# Side-chain swaps in a nanobody against GrpE

A leucine on a loop of the target, the GrpE protein from Eubacteriales, marked the site studied here: the starting nanobody met it with side chains from both its framework and CDR3.

Target sequence: MDIIGKWKVKQLNIPTLDGVIQCTPDNMPEGEIFEEFAPMANAIFEFTPEGSLDMLLSFSAEQLEDAAKHGERVRDGYFVAESKPWKEVDGKFYYLEDIEGEIMGGEIDPYFEIKVQPDGSLMYCMDMLLLERV

Starting nanobody: QVQLVESGGGLVQAGGSLRLSCAASGRTSSIQLMGWFRQAPGKEREFVAVVYRFLNIKDYAHSVKGRFTISRDNAKNTVYLQMNSLKPEDTAVYYCAVVRQVGDGNVQVYWGQGTQVTVSS

That leucine was L17, with both chains numbered sequentially rather than by an antibody scheme. Nearby on the target lay P15 on a strand, I33 and F37 on a helical stretch, and M126 and D127 on another loop. All structures and binding effects below came from calculation, not experiment. Each mutant was built on the current lead, the best design up to that point, and compared with it.

## S29G

The binder bearing S29G was predicted to stick to the target less well than the starting design. Serine and glycine alike only grazed target F112 and M126 from CDR1. Elsewhere, binder R53 gained a salt bridge to target E97, but binder F54 lost target E97 and F112. Glycine's flexibility may have unsettled the neighbouring loops.

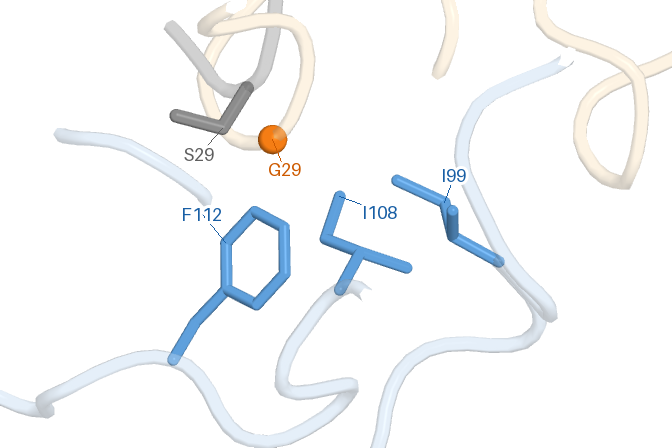
S29G near target I99, I108 and F112, with the old side chain gray, the new one orange and target residues blue. Here and below, any dashes link polar atoms that lie close in one sampled model; some don't hold up in repeat predictions, and the text doesn't count them.

## F54N

Following F54N, predicted binding was reduced. The CDR2 phenylalanine had rested against target E97, I99, F112 and M126, whereas asparagine kept only E97 and M126. A small polar amide was probably a poor substitute for a ring on this largely hydrophobic patch.

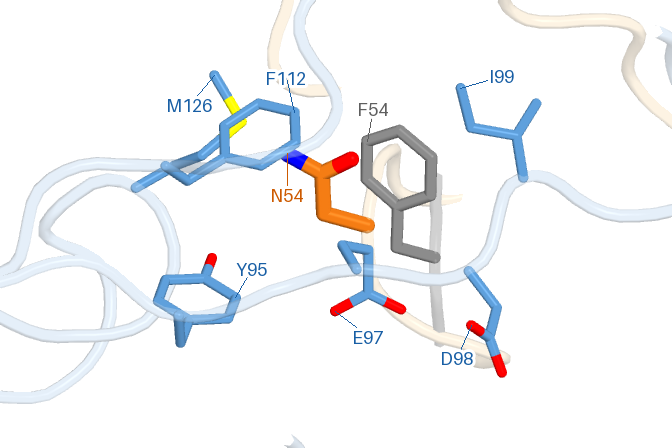
F54N with target E97, I99, F112 and M126.

## Y52W

Versus the current lead, Y52W was predicted to bind far worse. Like the CDR2 tyrosine, tryptophan hydrogen-bonded to the backbone of target P15 and lay against P15, I33, F37 and M128; it also reached I14. Binder Q101 lost its hydrogen bond to target M126. The larger ring may have strained the fit, though the contacts hardly explained so large a drop.

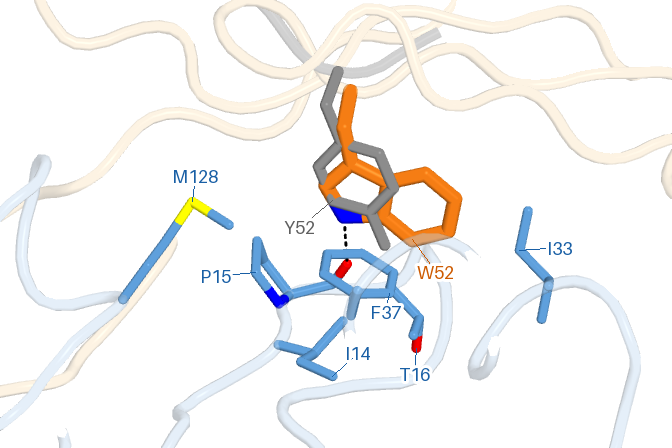
Y52W among target I14, P15, I33, F37 and M128.

## Y52F/F54K/D59R/V109A

Introducing Y52F/F54K/D59R/V109A sharply lowered predicted binding, and no reliable complex was modelled. D59R removed a like-charge pairing with target E32, but the other swaps deleted the hydroxyl at 52, put a charge at 54 and shortened a side chain touching target L17. Their separate effects could not be resolved.

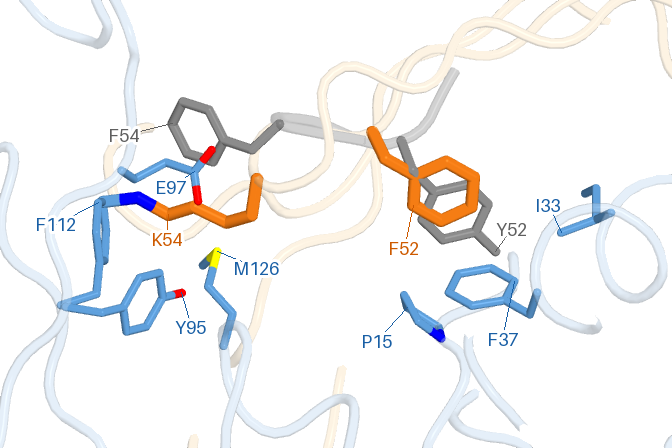
F54K and Y52F with target P15, I33, F37, E97 and F112.

## S30D/I31V/Q32L/Y52H

The binder bearing S30D/I31V/Q32L/Y52H was expected to hold the target less well than the current lead. Binder positions 30 and 31 lost their faint contact with target M126, and leucine at 32 could not reproduce glutamine's hydrogen bond to its backbone. Histidine at 52 lost target P15, I33 and F37, and the binder shifted on the site. The missing hydrogen bonds from 32 and 52 may have been holding it in register.

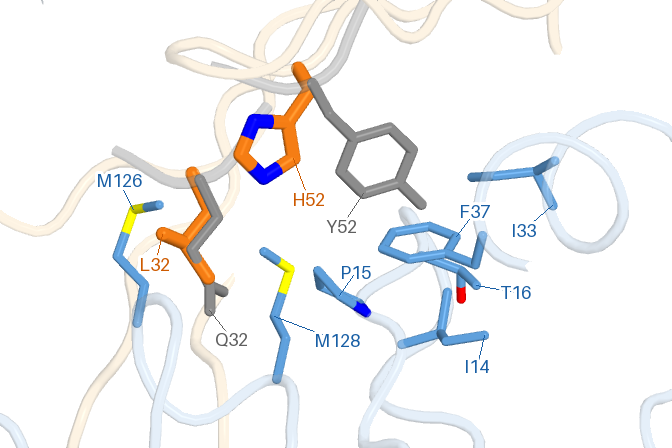
Y52H and Q32L with target P15, I33, F37, M126 and M128.

## L33R/Y52I/L55F/I57F

Following L33R/Y52I/L55F/I57F, computed binding was greatly reduced, leaving no trustworthy pose. In the lead, binder L33 touched target P15, while binder L55 and I57 flanked target F37. Added charge, added bulk or the missing tyrosine could each have disrupted this nonpolar surface.

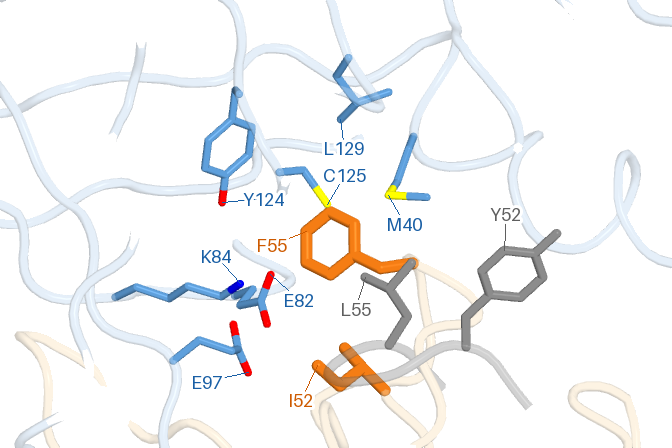
L55F and Y52I with target M40, E97, Y124 and C125.

## T28M/Q32I/Y52I/V99W

Versus the current lead, T28M/Q32I/Y52I/V99W was predicted to bind much more weakly, and its placement was uncertain. Binder T28 had been peripheral, but the isoleucines at 32 and 52 removed side chains that hydrogen-bonded to the target backbone. Tryptophan at 99 may also have crowded target L17.

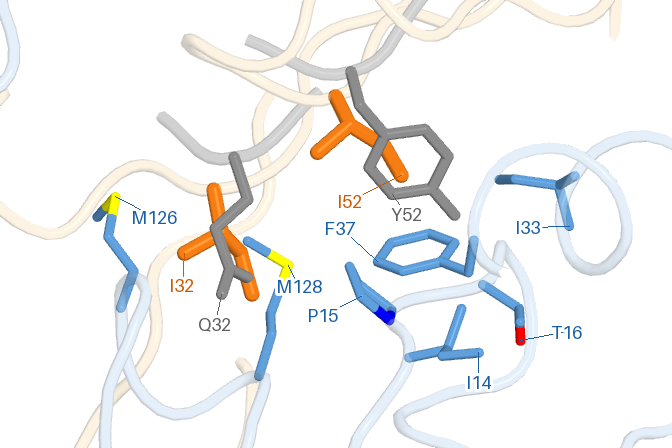
Y52I and Q32I near target P15, I33, F37 and M126.

## I31W/R53W/Q101L/V109Q

Introducing I31W/R53W/Q101L/V109Q raised predicted binding, and this mutant became the lead. In CDR3, binder Q101 had hydrogen-bonded to target M126 and D127; leucine instead settled against P15, V20, D127 and M128. Glutamine at 109 kept contact with target L17 and added a hydrogen bond to its backbone. Neither tryptophan engaged the target much. The CDR3 swaps thus offered the likeliest explanation, although neither was tested alone.

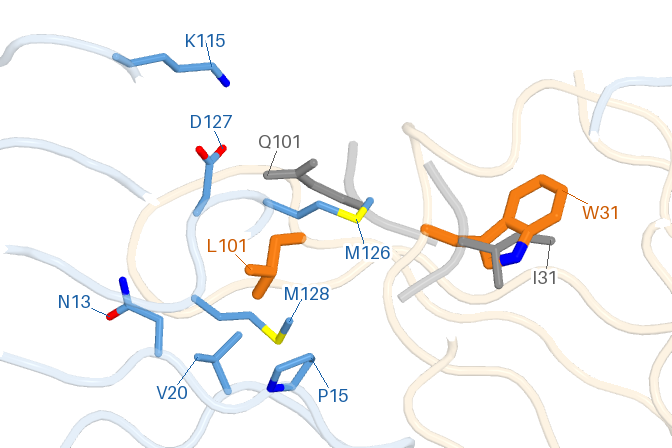
Q101L and I31W with target P15, V20, M126, D127 and M128.

## S29G/Y52F/V99I/D104E

The binder bearing S29G/Y52F/V99I/D104E was modelled as adhering less well than the current lead. Phenylalanine at 52 preserved the ring's packing but lacked the hydroxyl to bond with target P15, and glycine at 29 lost target F112. Binder 99 still touched target L17, and 104 still had no stable partner. Since S29G had been unfavourable alone, the hydroxyl could not take all the blame.

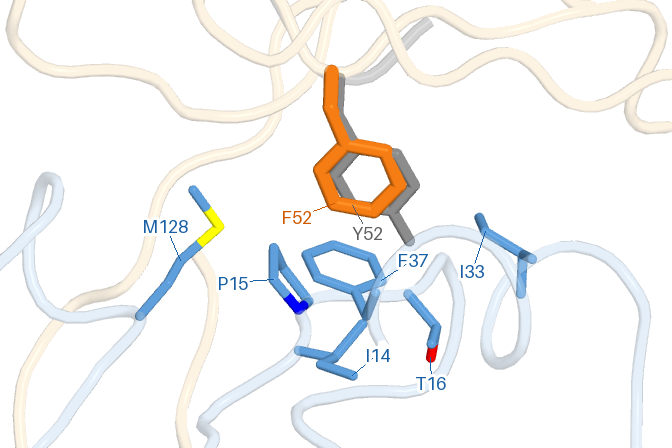
Y52F among target I14, P15, I33, F37 and M128.

## Q32N/G105S

Following Q32N/G105S, predicted binding was enhanced, and both swaps were carried forward. Asparagine at 32 retained the hydrogen bond to the target M126 backbone and the packing on P15, M126 and M128. Serine at 105, like glycine, merely brushed target V20 and Q22. Binder S30, L33 and Y52 picked up target F112, P15 and M128, respectively. The shorter amide may have seated the loops more closely, or serine may have stiffened CDR3.

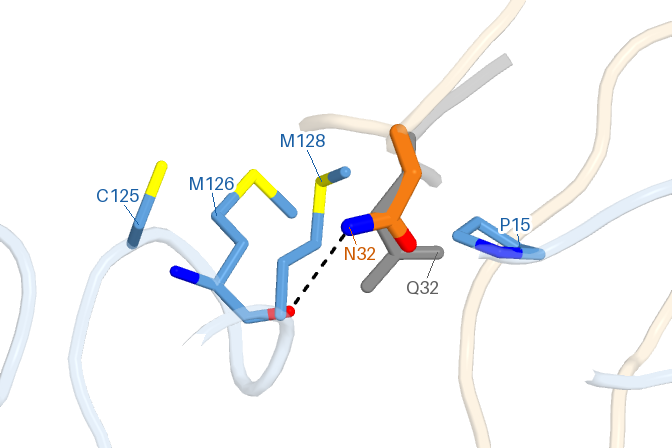
Q32N with target P15, C125, M126 and M128.

## V99A/D104N

Versus the current lead, V99A/D104N was predicted to bind about equally well, and it was not adopted. Alanine at 99 nearly withdrew from target L17, but binder A97 came into contact with that leucine, perhaps compensating. Binder 104 bonded to target Q22 through backbone, a link that survived the loss of charge.

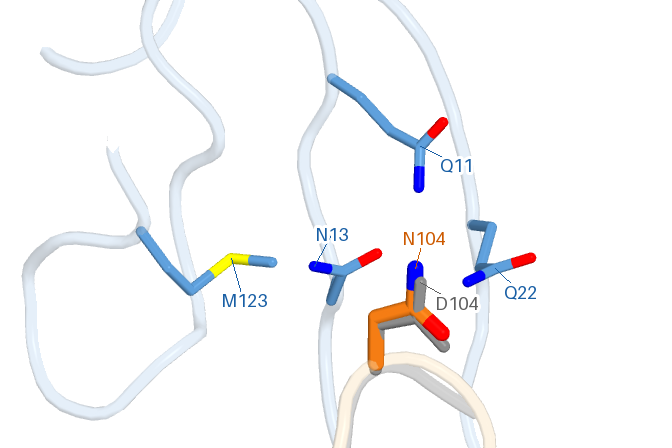
D104N near target Q11, N13, Q22 and M123.

## T28F/W31M/L101V/D104F

Introducing T28F/W31M/L101V/D104F lowered predicted binding substantially. The phenylalanines at 28 and 104 found target I108 and M123, respectively, and position 31 remained marginal. Valine at 101, however, kept only target P15, losing V20, D127 and M128. This suggested that leucine's reach mattered more than added contacts at the rim, though the swap was not isolated.

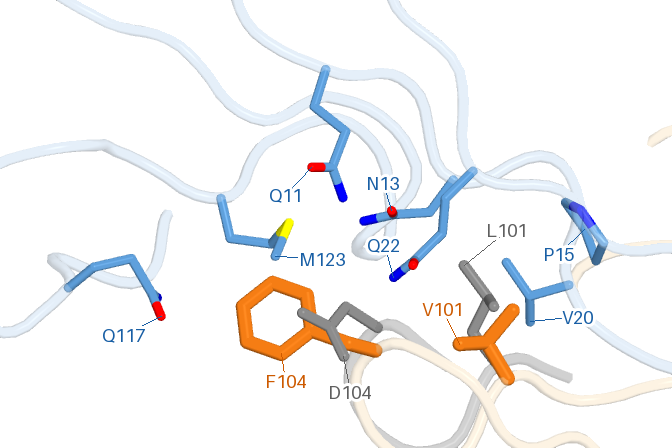
L101V and D104F with target P15, V20, Q22 and M123.

## N106Y

The binder bearing N106Y was predicted to stick far less well than the current lead, and no dependable pose emerged. The asparagine had only skimmed target V20, so lost contacts did not account for the result. It may have supported a CDR3 shape that a bulky ring could not.

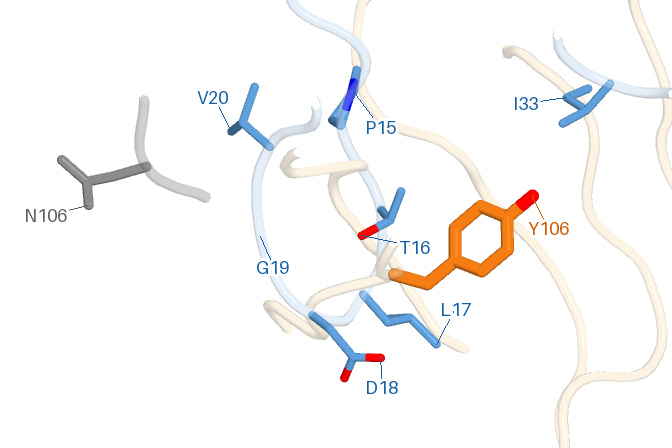
N106Y laid onto the earlier design's pose, near target L17, D18, G19 and V20.

## S29N/S105T

Following S29N/S105T, computed binding was essentially unaltered, and the lead stood. Asparagine at 29 added target F112 to the existing contact with I108, while threonine at 105 stayed at the fringe of target V20 and Q22. Both edge positions appeared to tolerate another small polar residue.

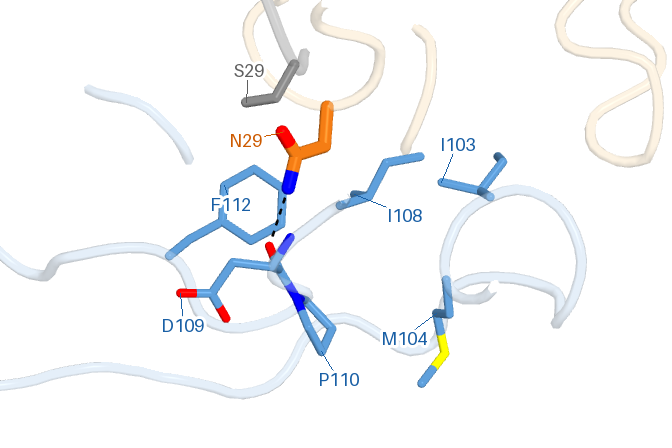
S29N near target I103, M104, I108 and F112.

## V107L

Versus the current lead, V107L was predicted to bind better, and it took over as lead. The CDR3 valine had touched target P15 and G19, and the longer leucine also reached V20. Binder G103 gained a backbone hydrogen bond to target D127, although binder S30 and Y52 lost target M126 and M128, respectively. Fuller coverage of the nonpolar surface around target P15 and V20 probably underlay the gain.

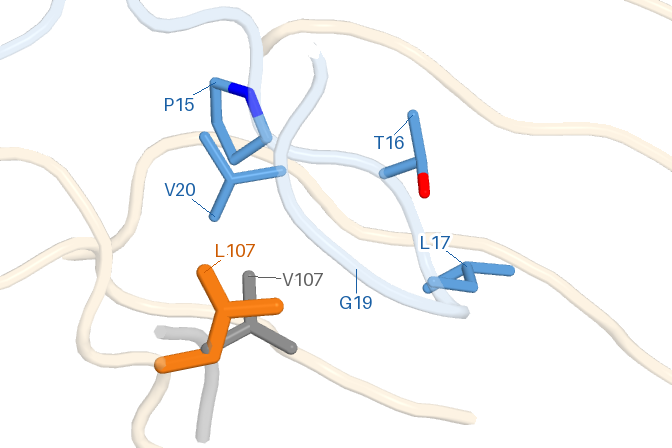
V107L with target P15, L17, G19 and V20.

## F54I/D104S

Introducing F54I/D104S lowered predicted binding. Serine at 104 preserved the backbone link to target Q22. Isoleucine at 54 held target E97, I99 and M126 but, like asparagine earlier, missed F112. Hydrophobicity alone therefore seemed insufficient there without the ring's span.

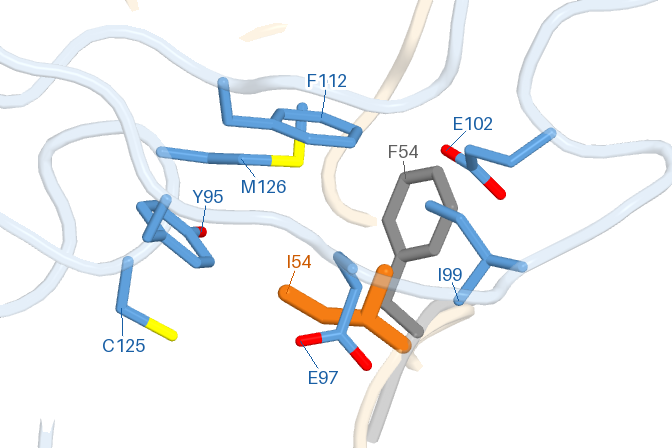
F54I with target E97, I99, F112 and M126.

## N32F/D104G/N106L/Q109E

The binder bearing N32F/D104G/N106L/Q109E was expected to hold the target far more weakly than the current lead, and it could not be placed with confidence. The swaps removed the amides at 32 and 109 that bonded to the backbones of target M126 and L17. Those at 104 and 106 may also have reshaped CDR3, so no single cause could be assigned.

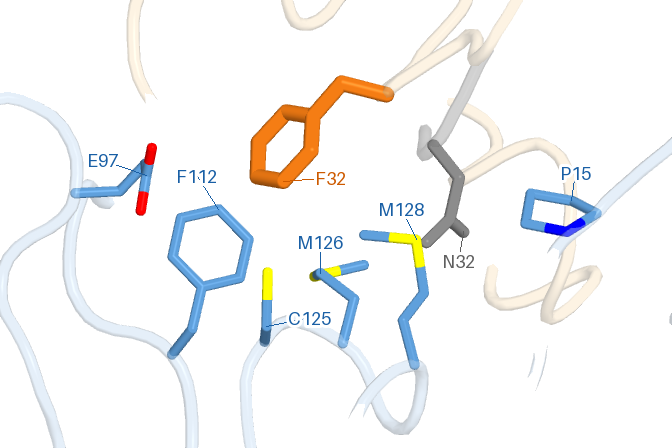
N32F near target P15, F112, M126 and M128.

## Y52H

Following Y52H, predicted binding was severely reduced. Histidine kept only target I33, giving up I14, P15, F37 and the backbone hydrogen bond. Binder F54 also moved, from target I99, F112 and M126 to M40, C125 and M128. The smaller, more polar ring apparently could not anchor CDR2.

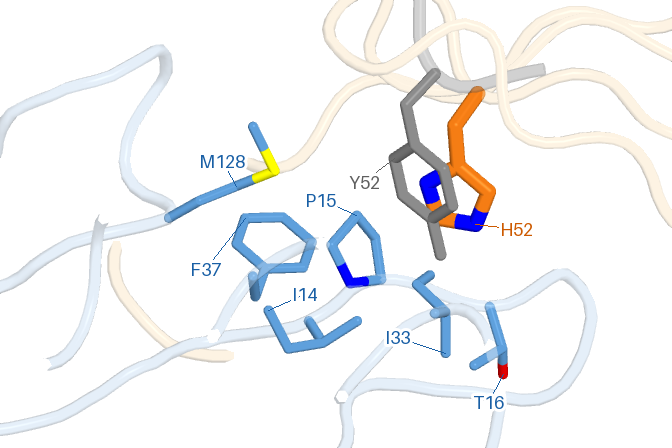
Y52H among target I14, P15, I33, F37 and M128.

## The resulting design

The best design combined I31W/Q32N/R53W/Q101L/G105S/V107L/V109Q. It was predicted to bind far better than the starting nanobody, and its interface was modelled with confidence.

Final nanobody: QVQLVESGGGLVQAGGSLRLSCAASGRTSSWNLMGWFRQAPGKEREFVAVVYWFLNIKDYAHSVKGRFTISRDNAKNTVYLQMNSLKPEDTAVYYCAVVRLVGDSNLQQYWGQGTQVTVSS

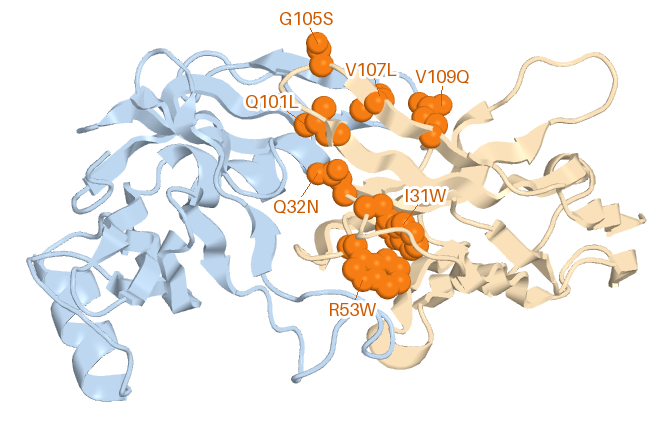
The final complex, with the target pale blue, the binder pale orange and side chains that differ from the start as orange spheres.

## What the target wanted from a binder

The predictions favoured nonpolar packing around target P15 and L17, held in place by hydrogen bonds to the target backbone. Tyrosine at binder 52 supplied both, and every mutant that replaced it fared worse. Phenylalanine suited binder 54, where it spanned target I99, F112 and M126. Binder L55 and I57 covered the helical face around target F37, while binder L33, F37, F47, V50 and V99 surrounded target L17. Salt bridges from binder R45 and K65 to target D18 and E32 completed the modelled interface, though neither was probed.

Leucines were favoured at binder 101 and 107, long enough to reach from target P15 to V20, with the evidence clearest for 107. The favoured designs also carried amides at 32 and 109, bonding to the backbones of target M126 and L17. Binder 104 and 105 appeared to accept conservative polar swaps, and the tryptophans at 31 and 53 had no demonstrated role.

The predictions argued against replacing Y52, even with another aromatic residue, and against shrinking F54 or L101, losing the amide at 32, or placing glycine at 29. They also disfavoured tyrosine at 106, a position that mattered despite scarcely meeting the target.